# Designing an antibody Fv against Cas2

The binder covers a charged surface on the CRISPR-associated endoribonuclease Cas2 from Actinomycetes. A helix presents an acidic start, then arginines and small alanines, and a neighboring strand runs from an arginine to a loop lysine. The structures here are predicted, and every effect on binding comes from a model's assessment of the interface, with nothing measured.

Target sequence: MALTVIVAYDISEDNRRARLAAVLQAYGDRIQKSVFVLSADQPLIDDLHRRARDIIDLDRDSVYFFRQCAPCWESVGVVGQATVAEPQRYWAVF

Starting design: VH: QITLKESGPTLVKPTQTLTLTCTFSGFSLSTSDVALSWIRQPPGKALEWLASIYSDDFKLYNPSLKSRLTVTKDTSKNQVVLTMTNMDPVDTATYYCARTKSGVFYYWGQGTLVTVSS VL: DIQMTQSPSSLSTSVGDRVTITCRASQDIDDDLAWYQQKPGKAPKLLIYDADTLQSGVASRFSGSGSGTDFTFTISSLQPEDVATYFCQQAFQDPWTFGQGTKLEIK

Co-folded model of the target and the binder:
Amino acid sequence: MALTVIVAYDISEDNRRARLAAVLQAYGDRIQKSVFVLSADQPLIDDLHRRARDIIDLDRDSVYFFRQCAPCWESVGVVGQATVAEPQRYWAVF
Amino acid sequence: QITLKESGPTLVKPTQTLTLTCTFSGFSLSTSDVALSWIRQPPGKALEWLASIYSDDFKLYNPSLKSRLTVTKDTSKNQVVLTMTNMDPVDTATYYCARTKSGVFYYWGQGTLVTVSS
Amino acid sequence: DIQMTQSPSSLSTSVGDRVTITCRASQDIDDDLAWYQQKPGKAPKLLIYDADTLQSGVASRFSGSGSGTDFTFTISSLQPEDVATYFCQQAFQDPWTFGQGTKLEIK
């Protein structure tokens, strides 16, 4: 069962940040500079945790994964020019 | 002091493979938090990003061209090489290399025009 | 892919005039926008990054503003050496994409 997952990160070096963004971009959309919205089941979330751990500097960087229940996400509020589209699901191949 | 220069053939026949070299000075890819990127511009048209390579050999490719592109580096020579297969007349463009940080192209080479024709 | 739409496509004004060029992104790109100047036969030169930050060595008559989807590039007082084509570029996500350009000429 896939849920909406918000991934937010704080990564200072360009190469590490670009690597993580490329991974996340395969499974979702960037909605702000360091924030992605994904549709992910638990196996994908576990894989993304592992890949993030391999990419970032554990002493200097951080990545947060916020799992959203379906009805909670359906009620998301947006203020300003930002828009939020439902993430495309990538669950077929690993 | 930062300079980049593209070199390679100026004329290529359709279906052939293009190999371009970017030689740079004034910085080291191995010790800088930057990427080296390839961008092209068909005559009179918009710029199109092709590929980027980082010091740790991480690479990004424009998805529309990914099957045709390879980027490599030789940090000891301060060189990055772009290979593009199956050239077509629509690939005629000026090809630039640029030093890149956070998706922004801060320093550009002078460019080299590559013409693809029979 | 994020499309960047510039307007106008060309502009002819007088020395000393204020010049305004706009750029619109097909989605929210925060402030991850750059402006480049390209003179005929030359490589682009970075003028502005992060929508409003002037690159080192760039004249103060150049400025940028905006966030989200709508961005503006301004030359406060046009100089003869400013004749060029100007491009916007989004740096929000790959593939990095450019506007088609605005050709600026002097009457």

Numbering is sequential along each chain and follows no antibody scheme. Binder residues are marked heavy or light, and all others belong to Cas2.

Trial 1. Light Phe92Glu and light Gln93Asp put two acids in CDR-L3, where the phenylalanine rests against Arg30 and Gln32 and the glutamine grazes Gln25 and Arg30. Predicted binding is reduced, and the starting design stays. The variant cannot be placed reliably, but added charge may be a poor substitute for aromatic packing.

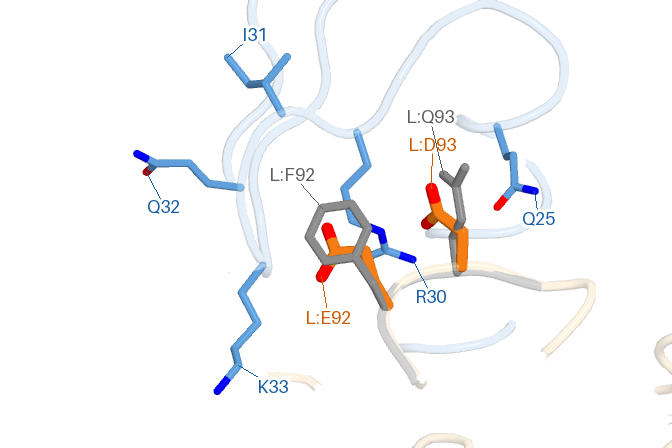
Light Phe92Glu and Gln93Asp, overlaid on the earlier pose near Arg30 and Gln32, with old side chains gray, new ones orange and target residues blue. The close-ups each come from a single predicted structure, whose polar contacts are dashed; the discussion ignores those that don't recur across predictions.

Trial 2. Heavy Ser102Arg and light Asp94Lys replace side chains that hydrogen-bond to Arg17 and Gln25, respectively. The pair ranks worse and is dropped. Its contacts are uncertain, though the target's arginines could plausibly repel the new positive charges.

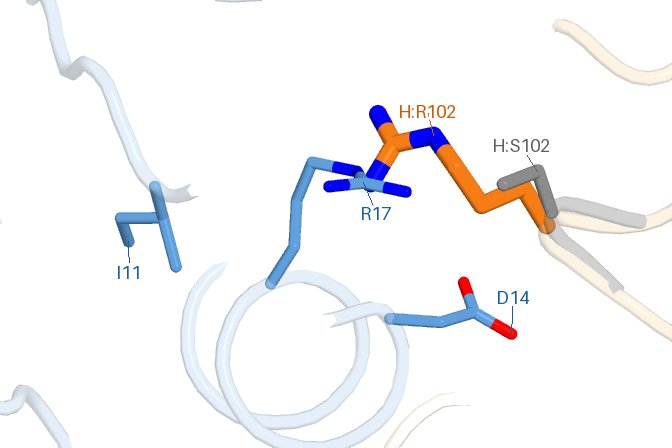
Heavy Ser102Arg, overlaid on the earlier pose beside Asp14 and Arg17.

Trial 3. Heavy Lys101His and heavy Ser102Asp alter CDR-H3, where the lysine lies against Asp14 and the serine bonds to Arg17. Computed binding goes up, and both swaps are kept. The histidine still touches Asp14, while the aspartate retains a backbone hydrogen bond to Asp14 and forms a salt bridge with Arg17. That pairing may outweigh the cost of bringing two acids close, although neither swap is tested alone.

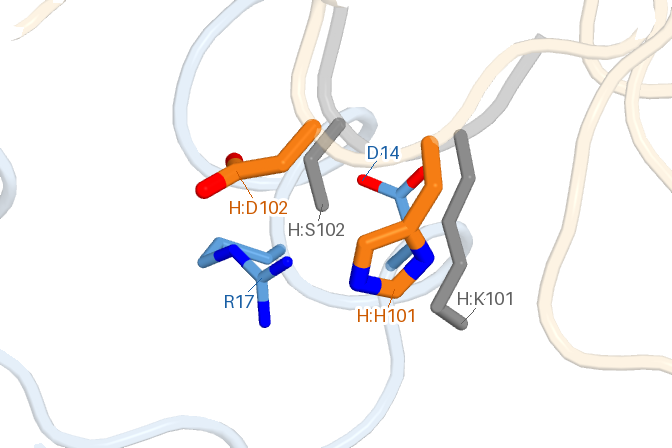
Heavy Ser102Asp and Lys101His with Asp14 and Arg17.

Trial 4. Light Asp30Glu lengthens a CDR-L1 residue that only brushes Lys33, and light Gln55Glu changes one with no lasting target contact. Predicted binding is improved, making this the best design so far. Light Glu30 lies against Gln32 and Lys33 and hydrogen-bonds to the Lys33 backbone, so its extra reach may help. Light Glu55 stays out of contact. Elsewhere, light Gln93 gains a hydrogen bond to Arg30, and light Thr69 a backbone bond to Gln81.

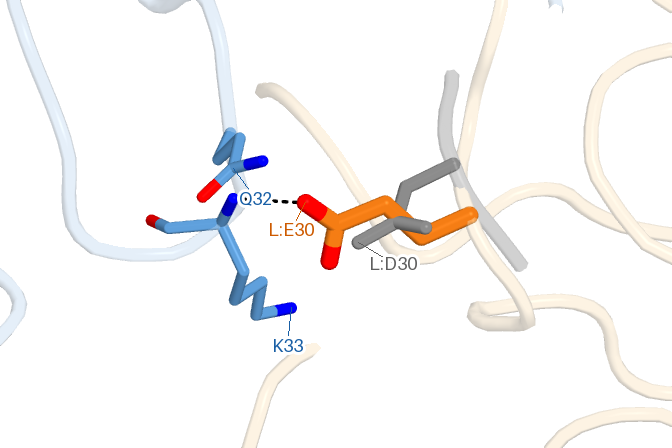
Light Asp30Glu with Gln32 and Lys33.

Trial 5. Heavy His101Leu replaces the ring touching Asp14, and light Trp96Tyr shrinks a residue without a steady target partner. The variant ranks far worse and is set aside. Leucine still touches Asp14 and tyrosine makes no lasting contact, while light Asp94 loses its bond to Gln25 and heavy Asp33 gains one to Asn15. These modest shifts do not explain so large a drop.

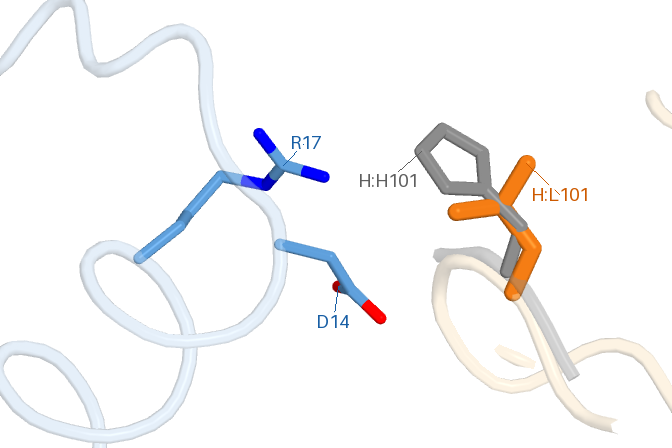
Heavy His101Leu with Asp14 and Arg17.

Trial 6. Heavy His101Lys restores the original residue next to Asp14, together with heavy Leu36Ile, which is off the contact surface. Computed binding goes down, so neither is kept. The lysine now sits near Arg17, and a salt bridge that heavy Asp102 makes with Lys33 in the best design so far is lost. Crowding of positive charges is a possible cause.

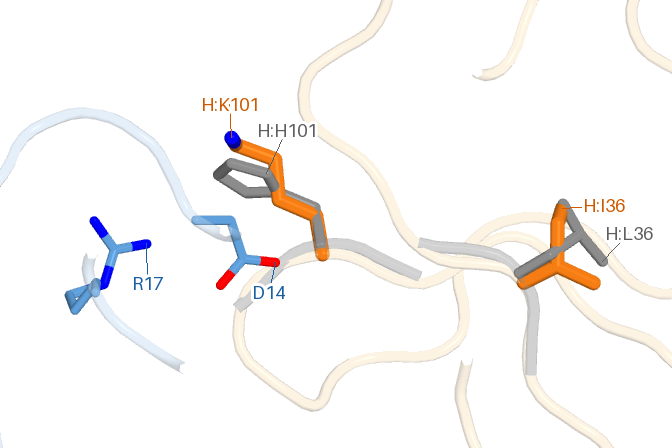
Heavy His101Lys and Leu36Ile, shown with the target's Asp14 and Arg17.

Trial 7. Heavy Asp102Arg reverses the charge that pairs with Arg17 and Lys33, and light Asp94Tyr replaces the partner of Gln25. Together they are predicted to be severely damaging and are discarded. No dependable pose emerges, but an arginine between two basic residues would probably turn attraction into repulsion.

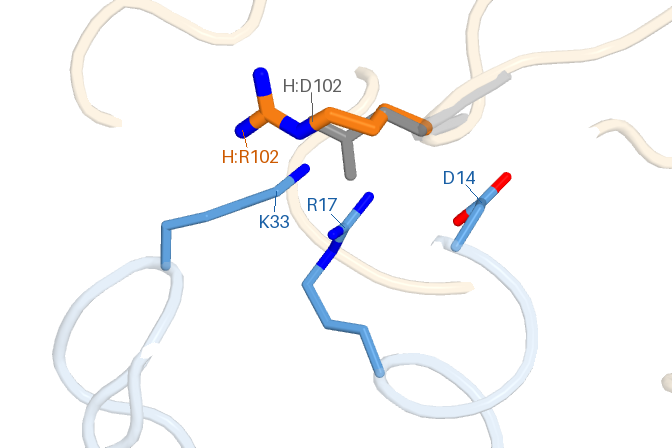
Heavy Asp102Arg, overlaid on the earlier pose among Asp14, Arg17 and Lys33.

Trial 8. Heavy Tyr54Phe and heavy Phe58Pro change the CDR-H2 rings lying along the helix, the first on Asp14, Asn15 and Ala18, the second on Ala18, Arg19 and Ala22. Predicted binding is sharply reduced, and both original rings stay. The new geometry is unresolved. Proline may uncover the alanines and distort the binder's backbone, though the lost hydroxyl could also matter.

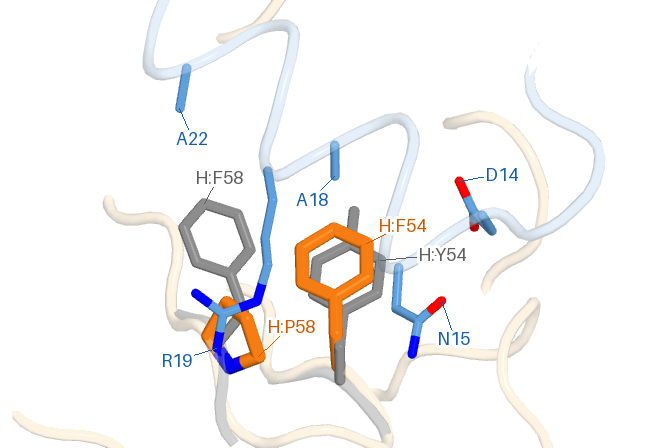
Heavy Tyr54Phe and Phe58Pro, overlaid on the earlier pose along Asp14, Asn15, Ala18, Arg19 and Ala22.

Trial 9. Heavy Asp102Ser and light Asp94Asn neutralize the acid bridging Arg17 and Lys33 and the acid bonded to Gln25. This ranks far worse and is not carried forward. With no trustworthy pose, one can only infer that polarity does not replace charge at one or both sites.

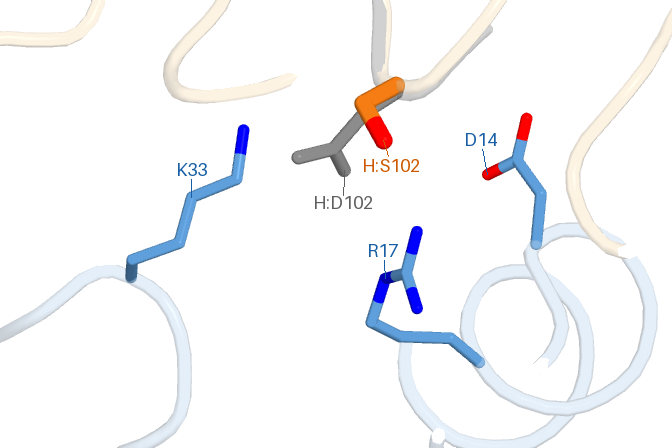
Heavy Asp102Ser, overlaid on the earlier pose near Asp14, Arg17 and Lys33.

Trial 10. Heavy Asp56Thr and light Asp32Ser remove salt bridges to Arg19 and Lys33, respectively, while heavy Leu29Phe changes a residue outside the interface. The combination is predicted to stabilize the complex and becomes the best design so far. Heavy Thr56 hydrogen-bonds to Asn15, light Ser32 only grazes Lys33, and heavy Phe29 remains out of contact. Heavy Tyr54 gains a bond to Asp14 and heavy Asp33 one to the Asn15 backbone, as heavy His101 leaves Asp14. A better fit at the start of the helix may repay the lost bridges, but no single swap can be credited.

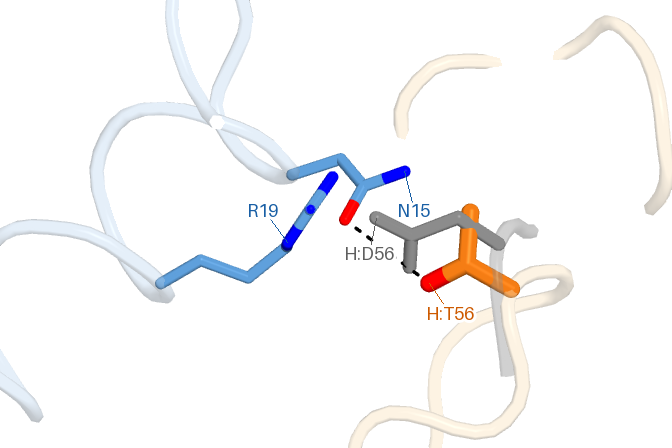
Heavy Asp56Thr with Asn15 and Arg19.

Trial 11. Heavy Asp33Asn changes the CDR-H1 residue bonded to the backbone of Asp14 and Asn15. With it come heavy Phe58Ile, over Ala18, Arg19 and Ala22, and heavy Thr100Ser, at the edge of Asp14. Computed binding falls steeply, and all three are dropped. The pose is uncertain, but asparagine may suit the exposed backbone at a helix start less well than an acid, and isoleucine offers less surface than a ring.

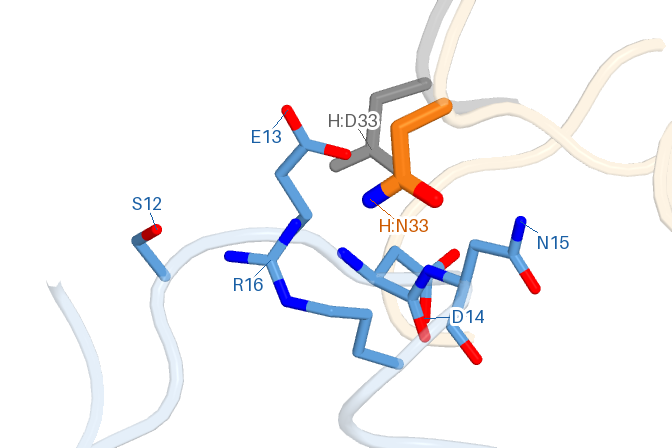
Heavy Asp33Asn, overlaid on the earlier pose beside Glu13, Asp14 and Asn15.

Trial 12. Heavy Asp102Gln removes the charge facing Arg17 and Lys33, and light Ala91Trp enlarges a residue whose backbone bonds to Lys33. The pair is predicted to destabilize the complex greatly and is rejected. Glutamine keeps the backbone bond to Asp14 and touches Arg17, but both salt bridges vanish. Tryptophan hardly meets Lys33, and light Gln93 loses Arg30. These losses probably outweigh a salt bridge gained between light Asp31 and Lys33.

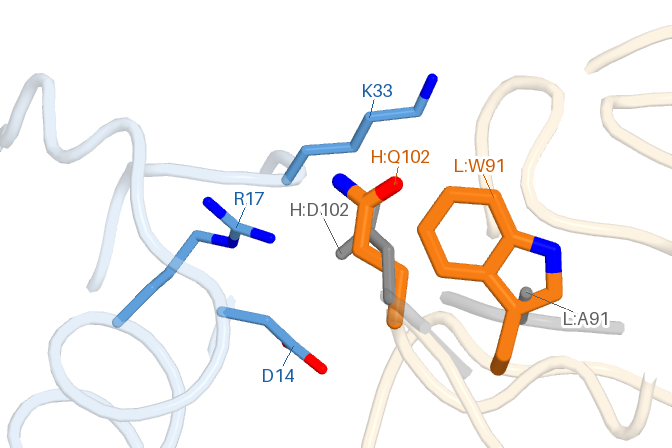
Heavy Asp102Gln and light Ala91Trp with Asp14, Arg17 and Lys33.

Trial 13. Heavy Tyr54His and light Gln93Ile replace side chains that hydrogen-bond to Asp14 and Arg30, respectively. The result ranks far below the best design so far, which stands. The variant has no reliable placement, but histidine may be too short to reach its partner, and isoleucine's side chain cannot hydrogen-bond.

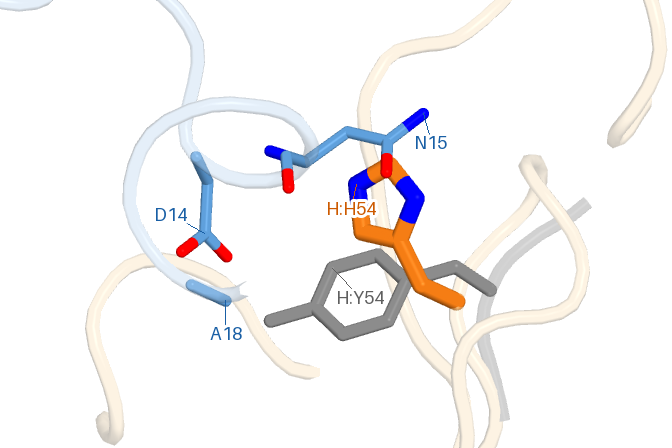
Heavy Tyr54His, overlaid on the earlier pose near Asp14, Asn15 and Ala18.

Trial 14. Heavy Asp33Gly removes the side chain holding the helix backbone, heavy Asp102Asn neutralizes the partner of Arg17 and Lys33, and light Glu30Asp shortens the residue on Gln32 and Lys33. Predicted binding is greatly reduced, and none is kept. New contacts cannot be assigned, though weakening several polar anchors at once is a likely reason.

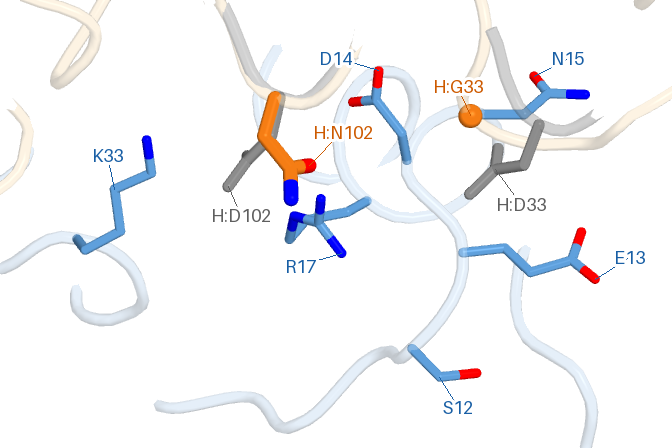
Heavy Asp33Gly and Asp102Asn, overlaid on the earlier pose with Asp14, Asn15, Arg17 and Lys33.

Trial 15. Heavy Thr56Ser trims the residue that touches and bonds to Asn15, and light Glu55Gln reverts a position without steady contact. Predicted binding is essentially unchanged, so the best design so far is retained. Serine keeps the hydrogen bond, suggesting that the hydroxyl matters more than the methyl and that the charge at light 55 adds little.

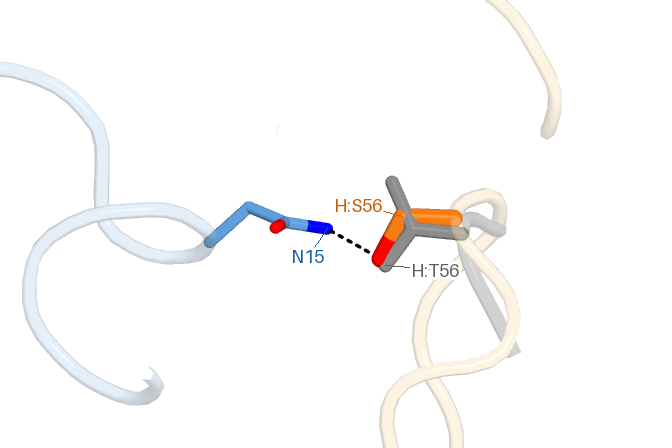
Heavy Thr56Ser with Asn15.

The overall best is the design from trial 10, carrying heavy Leu29Phe, Asp56Thr, Lys101His and Ser102Asp with light Asp30Glu, Asp32Ser and Gln55Glu. It ranks far better than the start, and its interface is predicted with moderate confidence.

Final design: VH: QITLKESGPTLVKPTQTLTLTCTFSGFSFSTSDVALSWIRQPPGKALEWLASIYSTDFKLYNPSLKSRLTVTKDTSKNQVVLTMTNMDPVDTATYYCARTHDGVFYYWGQGTLVTVSS VL: DIQMTQSPSSLSTSVGDRVTITCRASQDIEDSLAWYQQKPGKAPKLLIYDADTLESGVASRFSGSGSGTDFTFTISSLQPEDVATYFCQQAFQDPWTFGQGTKLEIK

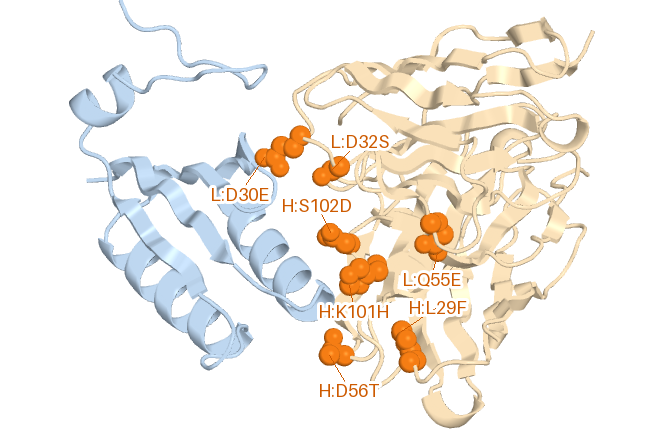
The whole final complex, with Cas2 pale blue, the binder pale orange and side chains that differ from the start as orange spheres.

Along the helix, the predictions favor aspartate at heavy 102 between Arg17 and Lys33, aspartate at heavy 33 against the backbone, tyrosine at heavy 54, a small hydroxyl side chain at heavy 56 and an aromatic ring at heavy 58. Along the strand, they favor glutamate's reach at light 30, a small residue at light 91, a ring at light 92 and a hydrogen-bonding partner for Arg30 at light 93. They disfavor neutralizing or reversing heavy Asp102, replacing heavy His101 with leucine or lysine, and giving up the contact rings. Because every trial combines swaps, these preferences are inferences, but they suggest that where an acid sits matters more than how many the binder carries.